# Antibody Fv variants against a rhodanese-related sulfurtransferase

The target is a rhodanese-related sulfurtransferase from Saprospirales.

Target sequence: MQESPPSCPIPRWQLLKQELKNVGPEEFDHLRAAAEKGTLIDVRSEAEYGDFHLEGARNINYLGPNFLEEMDRLDPDKTYLVYCRSGRRSVRACTLMKNAGLKNLVHLDGGINAYAE

Starting Fv: VH: QVQLVESGGGVVRPGRSLRLSCAASGFTFSKYEMNWVRQAPGKGLEWVAYIYGKNSAIYYRDSVKGRFTISRDDSKNTLYLQMNSLRTEDTAVYYCARLPSYGYPPPHYDKGSAVWGLGTTVTVSS VL: DIVMTQSPLSLSVTPGEPASISCRSSQSVLEDDEEYFLDWYLQKPGHSPQLLIYLLSKRASGVPDRFSGSGSGTEYTLKISRVEAEDVGVYYCMQSYYLPFTFGQGTKLEIK

Predicted starting complex, target first:
């Protein structure tokens, strides 16, 4: 048998992440210090947000019923900084935001959890 | 009114090539992940290939990797599957499919349902 | 590849009676303790597959409420509370968390 070994399965979110600008917590903190009001987006649940969130973050729950409507209201010329808990939901949220015409997105790789490392 | 229509199937000998096309209508094609799924005669469903972006975010099942190429032309609302070095085990009905997408729209909306074409038949035989 | 194993592979049901189909994955398809990327399809004789259930338990548009999905860990179940003649066909579970996406072998449902 001369074939290469089979590829390991990968989570689909890892494939989608390739389309994004992914930054670590140090660069994310630098960018959010200069961010316009309302452009830091926490895509976690309302309960998660209420327990703790990054200062100045706006909660738009990725799994909420109004997520797409909220994305359509955002100004597509602004830069948005997007995070969730582990960085997986936020990859999917950023994908939807790109499809909605938002051109300038920065994704926190590893989510809030990256700050505890 | 959402519709996917496959074409390009046929009967070919092993080692030959075919190009399948899938014409999409009734939805904003460029915003969706797209898939090819096949079904050999009398057998179950088998996923073949995935594409989200133009020439990026592409994945193949191992048995077709290096032989098949998925692509899309968003200006023509068309999905393609270039099938080279065809083998008898590639014989199947090939479906173009928009499976439930978690990239757009969100999975909790009813509009995120699946759409399948009627399929196009590929027969690879000596 | 994530193996999806269905049981039973064939099922014969009296109209009006319940039916239950199991699906097991070789790995969890749960993302971050939130959503299971597990779908159920029905392929009626001579037709393309149609979506019944997505994300473990959510019914697709137009699917009757006699269909329900549930599960936890790596074990998932499709239930039909009262089988009707129009329910005949082959049922597939599919996982869409990992690439490649994988289907179960199918469960053929027939009317006694």
């Amino acid at each position: 048998m001369q074939e290469s070994p089979p590829s390991c399965p990968i989570p689909r979110w890892q494939l989608l992440k390739q389309e994004l600008k992914n930054v670590g917590p140090e660069e994310f903190d630098h960018l959010r210090a200069a961010a316009e009001k309302g452009t830091l987006i926490d895509v976690r649940s309302e309960a998660e947000y209420g327990d703790f969130h990054l200062e100045g973050a706006r909660n738009i729950n990725y799994l909420g019923p109004n997520f797409l409507e909220e994305m359509d209201r955002l100004d597509p010329d602004k830069t948005y900084l997007v995070y969730c808990r582990s960085g997986r939901r936020s990859v999917r949220a950023c994908t939807l935001m790109k499809n909605a015409g938002l051109k300038n997105l920065v994704h926190l790789d590893g989510g809030i959890n990256a700050y505890a490392e | 009114q959402v519709q996917l229509v496959e074409s390009g199937g046929g009967v070919v000998r092993p080692g030959r090539s075919l190009r399948l096309s899938c014409a999409a209508s009734g939805f904003t094609f460029s915003k969706y992940e797209m898939n090819w799924v096949r079904q050999a005669p009398g057998k179950g469903l088998e996923w073949v290939a995935y594409i989200y972006g133009k020439n990026s975010a592409i994945y193949y099942r191992d048995s077709v990797k290096g032989r098949f190429t998925i692509s899309r032309d968003d200006s023509k609302n068309t999905l393609y599957l270039q099938m080279n070095s065809l083998r008898t085990e590639d014989t199947a009905v090939y479906y173009c499919a928009r499976l439930p997408s978690y990239g757009y729209p969100p999975p909790h909306y009813d509009k995120g349902s699946a759409v399948w074409g009627l399929g196009t038949t590929v027969t690879v035989s000596s | 590849d994530i193996v999806m194993t269905q049981s039973p592979l064939s099922l014969s049901v009296t109209p009006g009676e319940p039916a239950s189909i199991s699906c097991r994955s070789s790995q969890s398809v749960l993302e971050d303790d939130e959503e299971y990327f597990l779908d159920w399809y029905l392929q009626k004789p001579g037709h393309s597959p149609q979506l019944l259930i997505y994300l473990l338990s959510k019914r697709a548009s137009g699917v009757p409420d006699r269909f329900s999905g549930s599960g936890s860990g790596t074990e998932y179940t499709l239930k039909i509370s009262r089988v009707e003649a129009e329910d005949v066909g082959v049922y597939y579970c599919m996982q869409s968390y990992y690439l490649p996406f994988t289907f179960g072998q199918g469960t053929k449902l027939e009317i006694k």

All structures and changes in binding are computational predictions, not laboratory measurements.

## CDR-H2, CDR-H3 and the light chain

Trial 1 introduces H:Y52V+H:Y102F (H: and L: mark the sequentially numbered heavy and light chains; target residues have no prefix). The predicted interface is plausibly more stable, and this design becomes the template. H:V52 gives up the tyrosine's packing against T95 but hydrogen-bonds to N99 through its backbone. H:F102 keeps R12 and R92, adds L16, T95 and L96, and forms a backbone hydrogen bond to Y62. Shedding hydroxyls may suit this largely nonpolar patch, though neither change is tested alone.

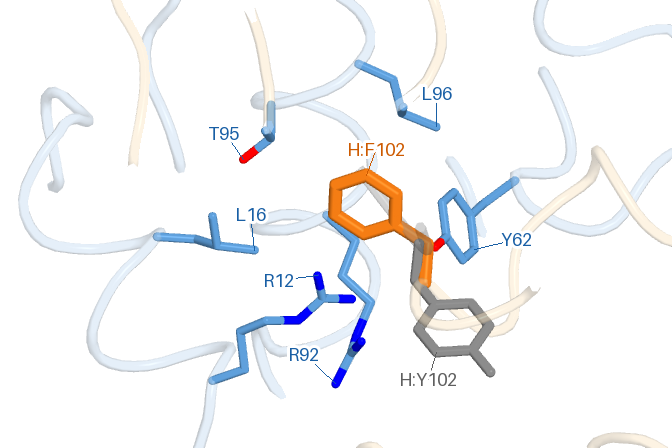
H:Y102F, with the old side chain in gray, the new in orange, and target residues R12, L16, Y62, R92, T95 and L96 in blue. Dashes in these pictures mark polar contacts in a single prediction; some don't hold up in repeat predictions, and the text doesn't count them.

Carrying L:Y98M in trial 2, the modelled complex appears more stable than the template, and the change is kept. Both side chains lie against P9, I10 and P11, so flexible methionine may simply fit this proline-rich stretch better than a rigid ring.

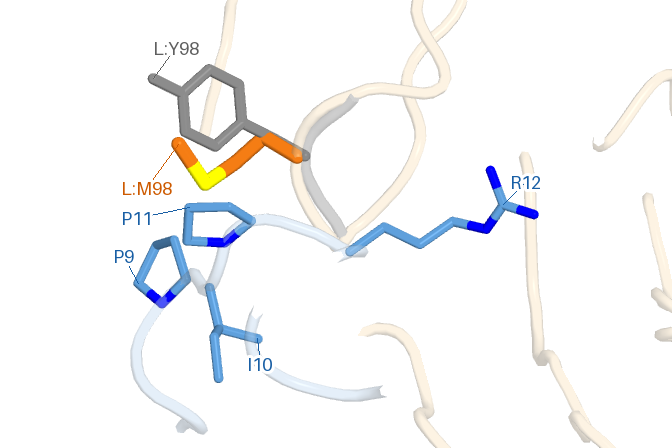
L:Y98M beside target residues P9, I10, P11 and R12.

Under H:V52Y+L:K58N+L:M98Y in trial 3, predicted affinity moves sharply downward. H:Y52 regains T95, L:Y98 touches the same residues as methionine, and neither L:K58 nor L:N58 steadily contacts the target. Undoing trial 2 probably contributes, but the contacts do not explain so large a drop.

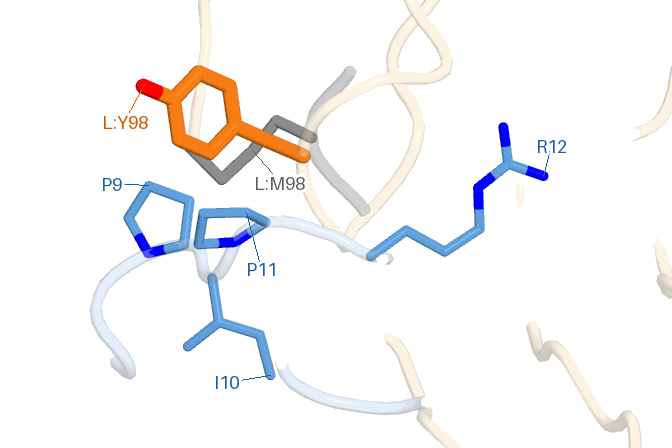
L:M98Y beside target residues P9, I10, P11 and R12.

## CDR-L1 and CDR-L3

After L:E34Q+L:L99M in trial 4, the predicted interface is plausibly less stable. L:M99 preserves the leucine's backbone hydrogen bond with I10 and its packing against I10, R12 and L15. L:Q34 escapes the like charge of E48 but forfeits salt bridges to R85 and R89, the likelier source of the loss.

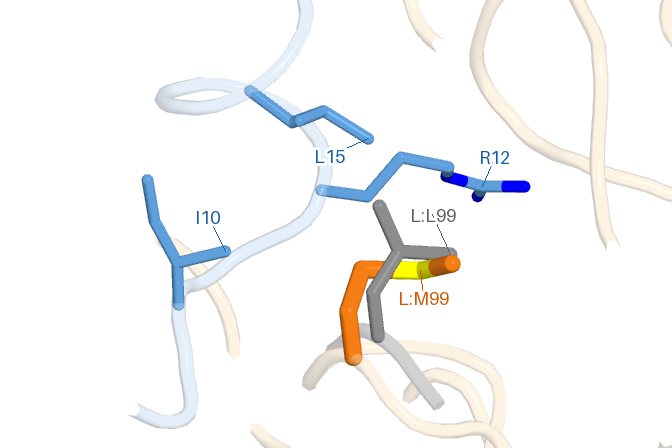
L:L99M with target residues I10, R12 and L15.

With L:E31V+L:E34W+L:E35I in trial 5, the modelled complex appears less stable than the template. L:V31 still touches R88 but loses W13 and the salt bridge to R92. L:W34 trades bridges to R85 and R89 for contact with L63, while L:I35 settles against L63 and R89. The added nonpolar contact apparently cannot replace charge pairing on this arginine-rich surface.

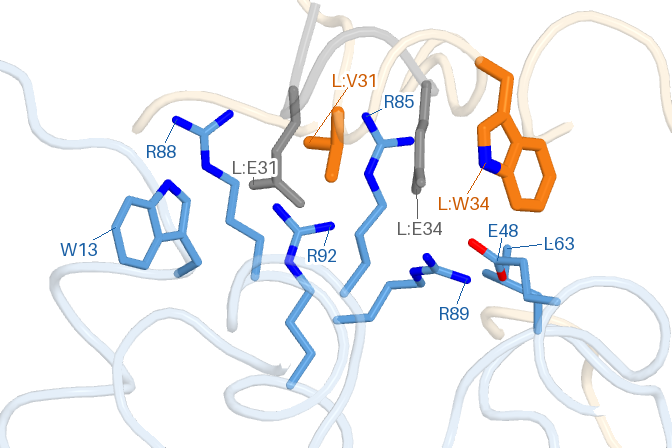
L:E34W and L:E31V with target residues W13, E48, L63, R85, R88, R89 and R92.

## The heavy-chain loops and their light-chain neighbors

Under H:Y50M+H:F102V in trial 6, predicted affinity is essentially unmoved, and the template stays. H:M50 only grazes L15, where the tyrosine rested, and H:V102 contacts R12, whereas the template's phenylalanine lies against L96. Neither ring seems essential in this background.

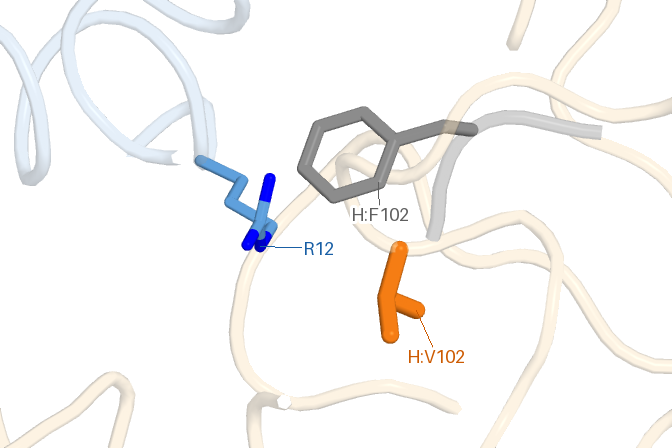
H:F102V near target residue R12, with the old binder superimposed on the new pose.

After H:K31L+H:G103L+H:Y104F in trial 7, the predicted interface is plausibly more stable, and this design becomes the template. H:L31 exchanges a salt bridge to D72 for packing against L96 and N99, retaining A100 and the backbone hydrogen bond to N99. Where glycine had no lasting contact, H:L103 meets T95 and L96 and bonds to Y62 through its backbone. H:F104 shifts from L63 to L68 and L96. All three converge on L96, suggesting a shared hydrophobic cluster.

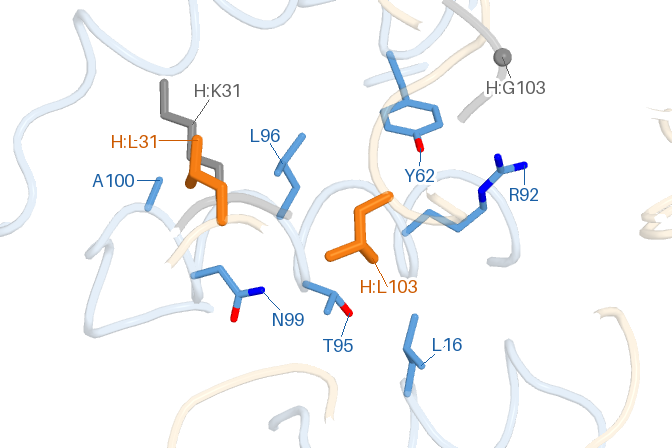
H:K31L and H:G103L with target residues Y62, T95, L96, N99 and A100.

Carrying H:E33D+H:P100W+H:L103Y in trial 8, the modelled complex appears less stable than the template. H:D33 keeps the salt bridge to R12, and H:W100, like proline, only brushes that arginine. H:Y103 retains the leucine's contacts and adds R92 and a hydrogen bond to N99, while H:V52 loses its own bond to N99. Crowding or the shorter acid could be responsible, but the contacts give no clear cause.

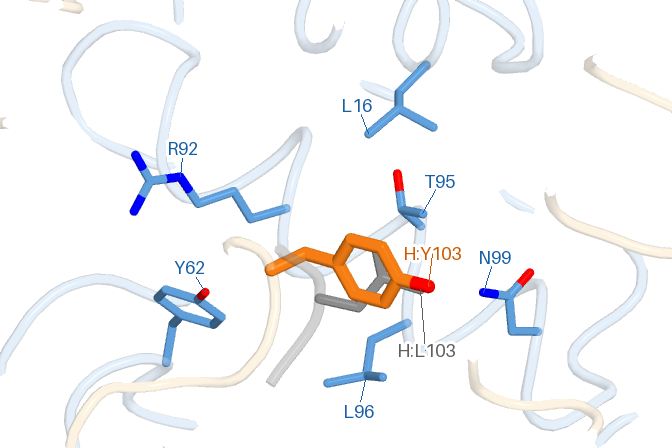
H:L103Y among target residues L16, Y62, R92, T95, L96 and N99.

Under H:L31K in trial 9, predicted affinity moves downward. Lysine recovers the salt bridge to D72 but abandons L96, N99 and A100. This reversal isolates one change from trial 7 and suggests that nonpolar packing is worth more here than the ion pair.

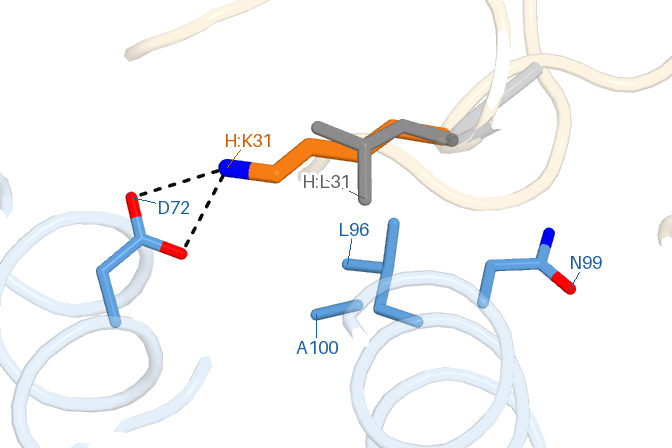
H:L31K with target residues D72, L96, N99 and A100.

After H:E33Q in trial 10, the predicted interface is plausibly far less stable. The salt bridge to R12 disappears, leaving glutamine only glancing contact with R12 and L16. H:Y50 also loses its hydrogen bond to R12, and both it and H:A57 leave L15. Since glutamine is nearly the size of glutamate, the charge is probably what anchors this region.

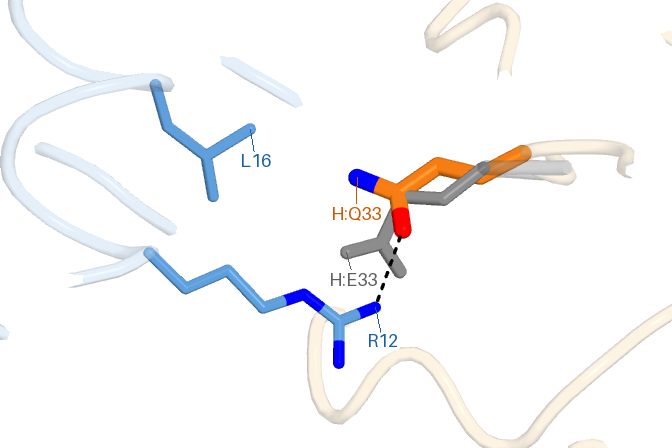
H:E33Q beside target residues R12 and L16.

With H:G53S+H:F104Y+L:M98Y in trial 11, the modelled complex appears less stable than the template. H:S53 gains a hydrogen bond to N99 as H:L31 loses one. H:Y104 withdraws from L68 and L96 and merely skims Y62 and R92, perhaps because a hydroxyl is poorly accommodated between leucines. L:Y98 keeps methionine's partners but may share the cost, given trial 2.

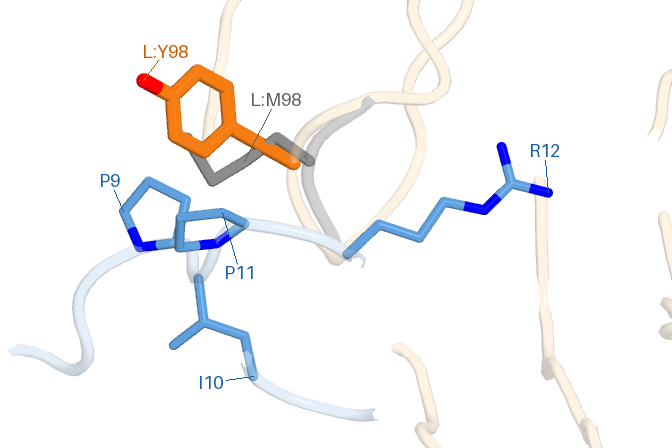
L:M98Y alongside target residues P9 to R12.

Under H:H108R+L:E35D in trial 12, predicted affinity stays about level, and neither change is kept. H:R108 holds on to P65 but loses the histidine's contact with L68 and its hydrogen bond to the G64 backbone. The shorter L:D35 no longer reaches R92. New contacts from H:Y109 to P65 and L68 may compensate.

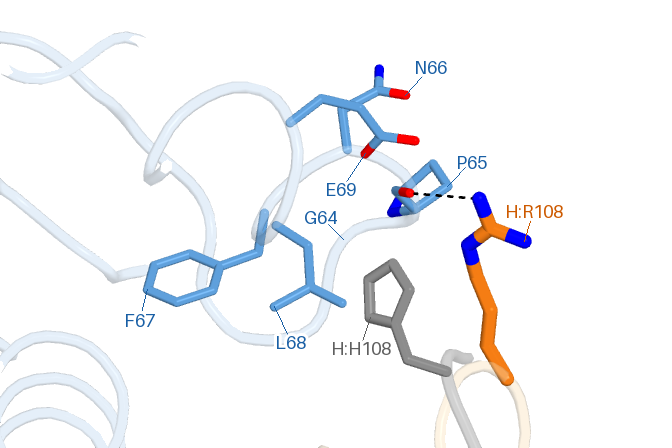
H:H108R beside target residues G64 to E69.

After H:S101Y+H:L103N in trial 13, the predicted interface is plausibly less stable. H:Y101 approaches more residues than serine but engages none firmly. H:N103 loses the leucine's packing against T95 and L96 and its backbone bond to Y62, while neighboring H:F102 leaves W13 and L16. A polar amide probably suits this patch poorly, although the bulky tyrosine may also displace the loop.

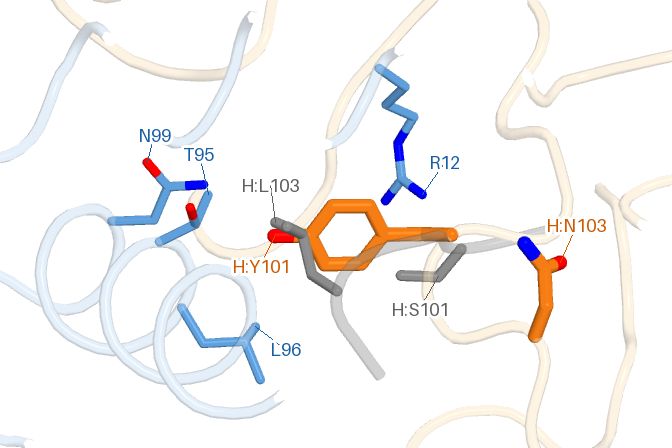
H:L103N and H:S101Y with target residues R12, T95, L96 and N99, the old binder superimposed on the new pose.

Carrying H:F102Y+L:M98Y in trial 14, the modelled complex appears about as stable as the template, which is retained. H:Y102 reproduces the phenylalanine's contacts with R12, W13, L16 and R92, and L:Y98 still covers P9, I10 and P11. Methionine's earlier advantage may therefore depend on context or be offset here.

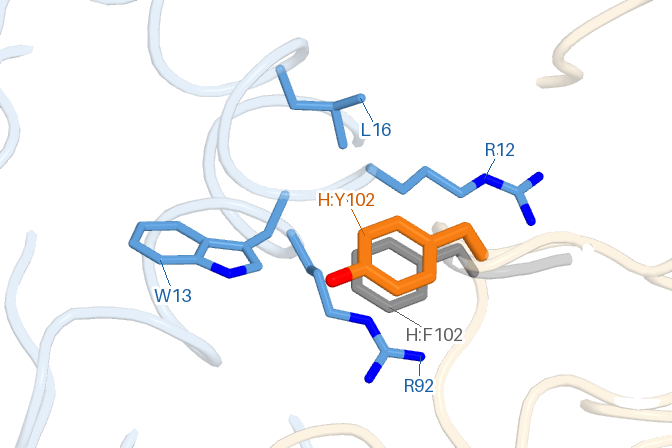
H:F102Y among target residues R12, W13, L16 and R92.

Under H:L31N in trial 15, predicted affinity moves downward. Asparagine makes no persistent contact where leucine met L96, N99 and A100, and H:V52 loses its backbone bond to N99. As with lysine, a polar group seems a poor substitute for leucine's hydrocarbon surface.

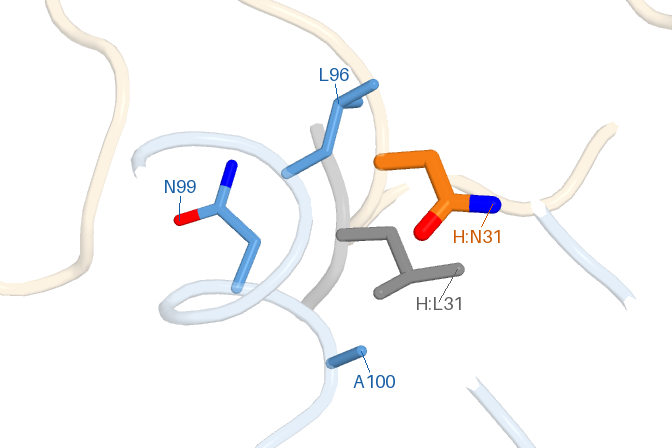
H:L31N with target residues L96, N99 and A100.

After L:E31Q+L:Y97F in trial 16, the predicted interface is plausibly as stable as before, and the template stands. L:Q31 loosens from W13 and loses the salt bridge to R88, but L:D32 forms one instead, which may compensate. L:F97 keeps the backbone-to-backbone hydrogen bond with R12, which needs no hydroxyl.

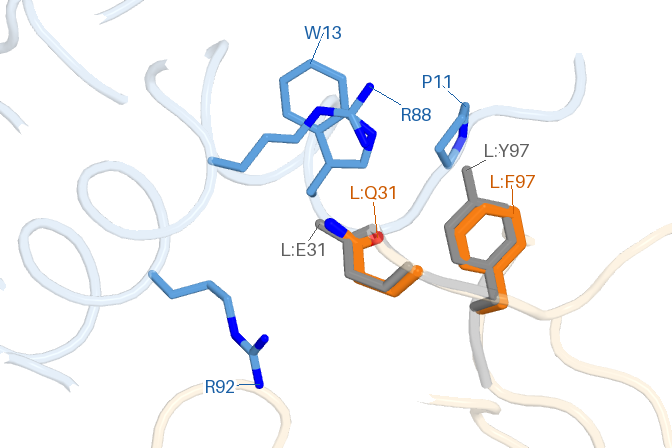
L:Y97F and L:E31Q with target residues P11, W13, R88 and R92.

## The whole interface

The best design comes from trial 7 and carries H:K31L+H:Y52V+H:Y102F+H:G103L+H:Y104F+L:Y98M. Its interface is modelled with confidence, and it is predicted to bind far better than the starting Fv.

Final Fv: VH: QVQLVESGGGVVRPGRSLRLSCAASGFTFSLYEMNWVRQAPGKGLEWVAYIVGKNSAIYYRDSVKGRFTISRDDSKNTLYLQMNSLRTEDTAVYYCARLPSFLFPPPHYDKGSAVWGLGTTVTVSS VL: DIVMTQSPLSLSVTPGEPASISCRSSQSVLEDDEEYFLDWYLQKPGHSPQLLIYLLSKRASGVPDRFSGSGSGTEYTLKISRVEAEDVGVYYCMQSYMLPFTFGQGTKLEIK

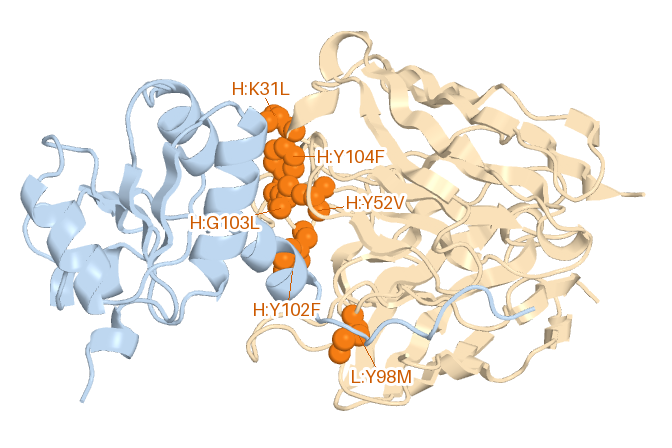
The final complex, with the target in pale blue, the binder in pale orange, and side chains that differ from the start as orange spheres.

The predictions favor a binder that pairs an acid with R12 and covers the surface around L96 with nonpolar side chains. Single changes support H:E33 for the first role and H:L31 for the second. H:V52, H:L103 and H:F104 are favored too, though only in combined changes. H:F102 lies between R12 and R92, where tyrosine also appears acceptable.

On the light chain, the predictions favor L:M98 along P9 to P11, at least in some backgrounds, with flanking backbone hydrogen bonds to I10 and R12. They also favor an acidic CDR-L1 facing the arginines from R85 to R92, although some individual salt bridges appear dispensable. They disfavor neutralizing H:E33 or placing lysine or asparagine at H:31 and, less certainly, adding polar groups at H:103 or H:104 or stripping CDR-L1 of its charge.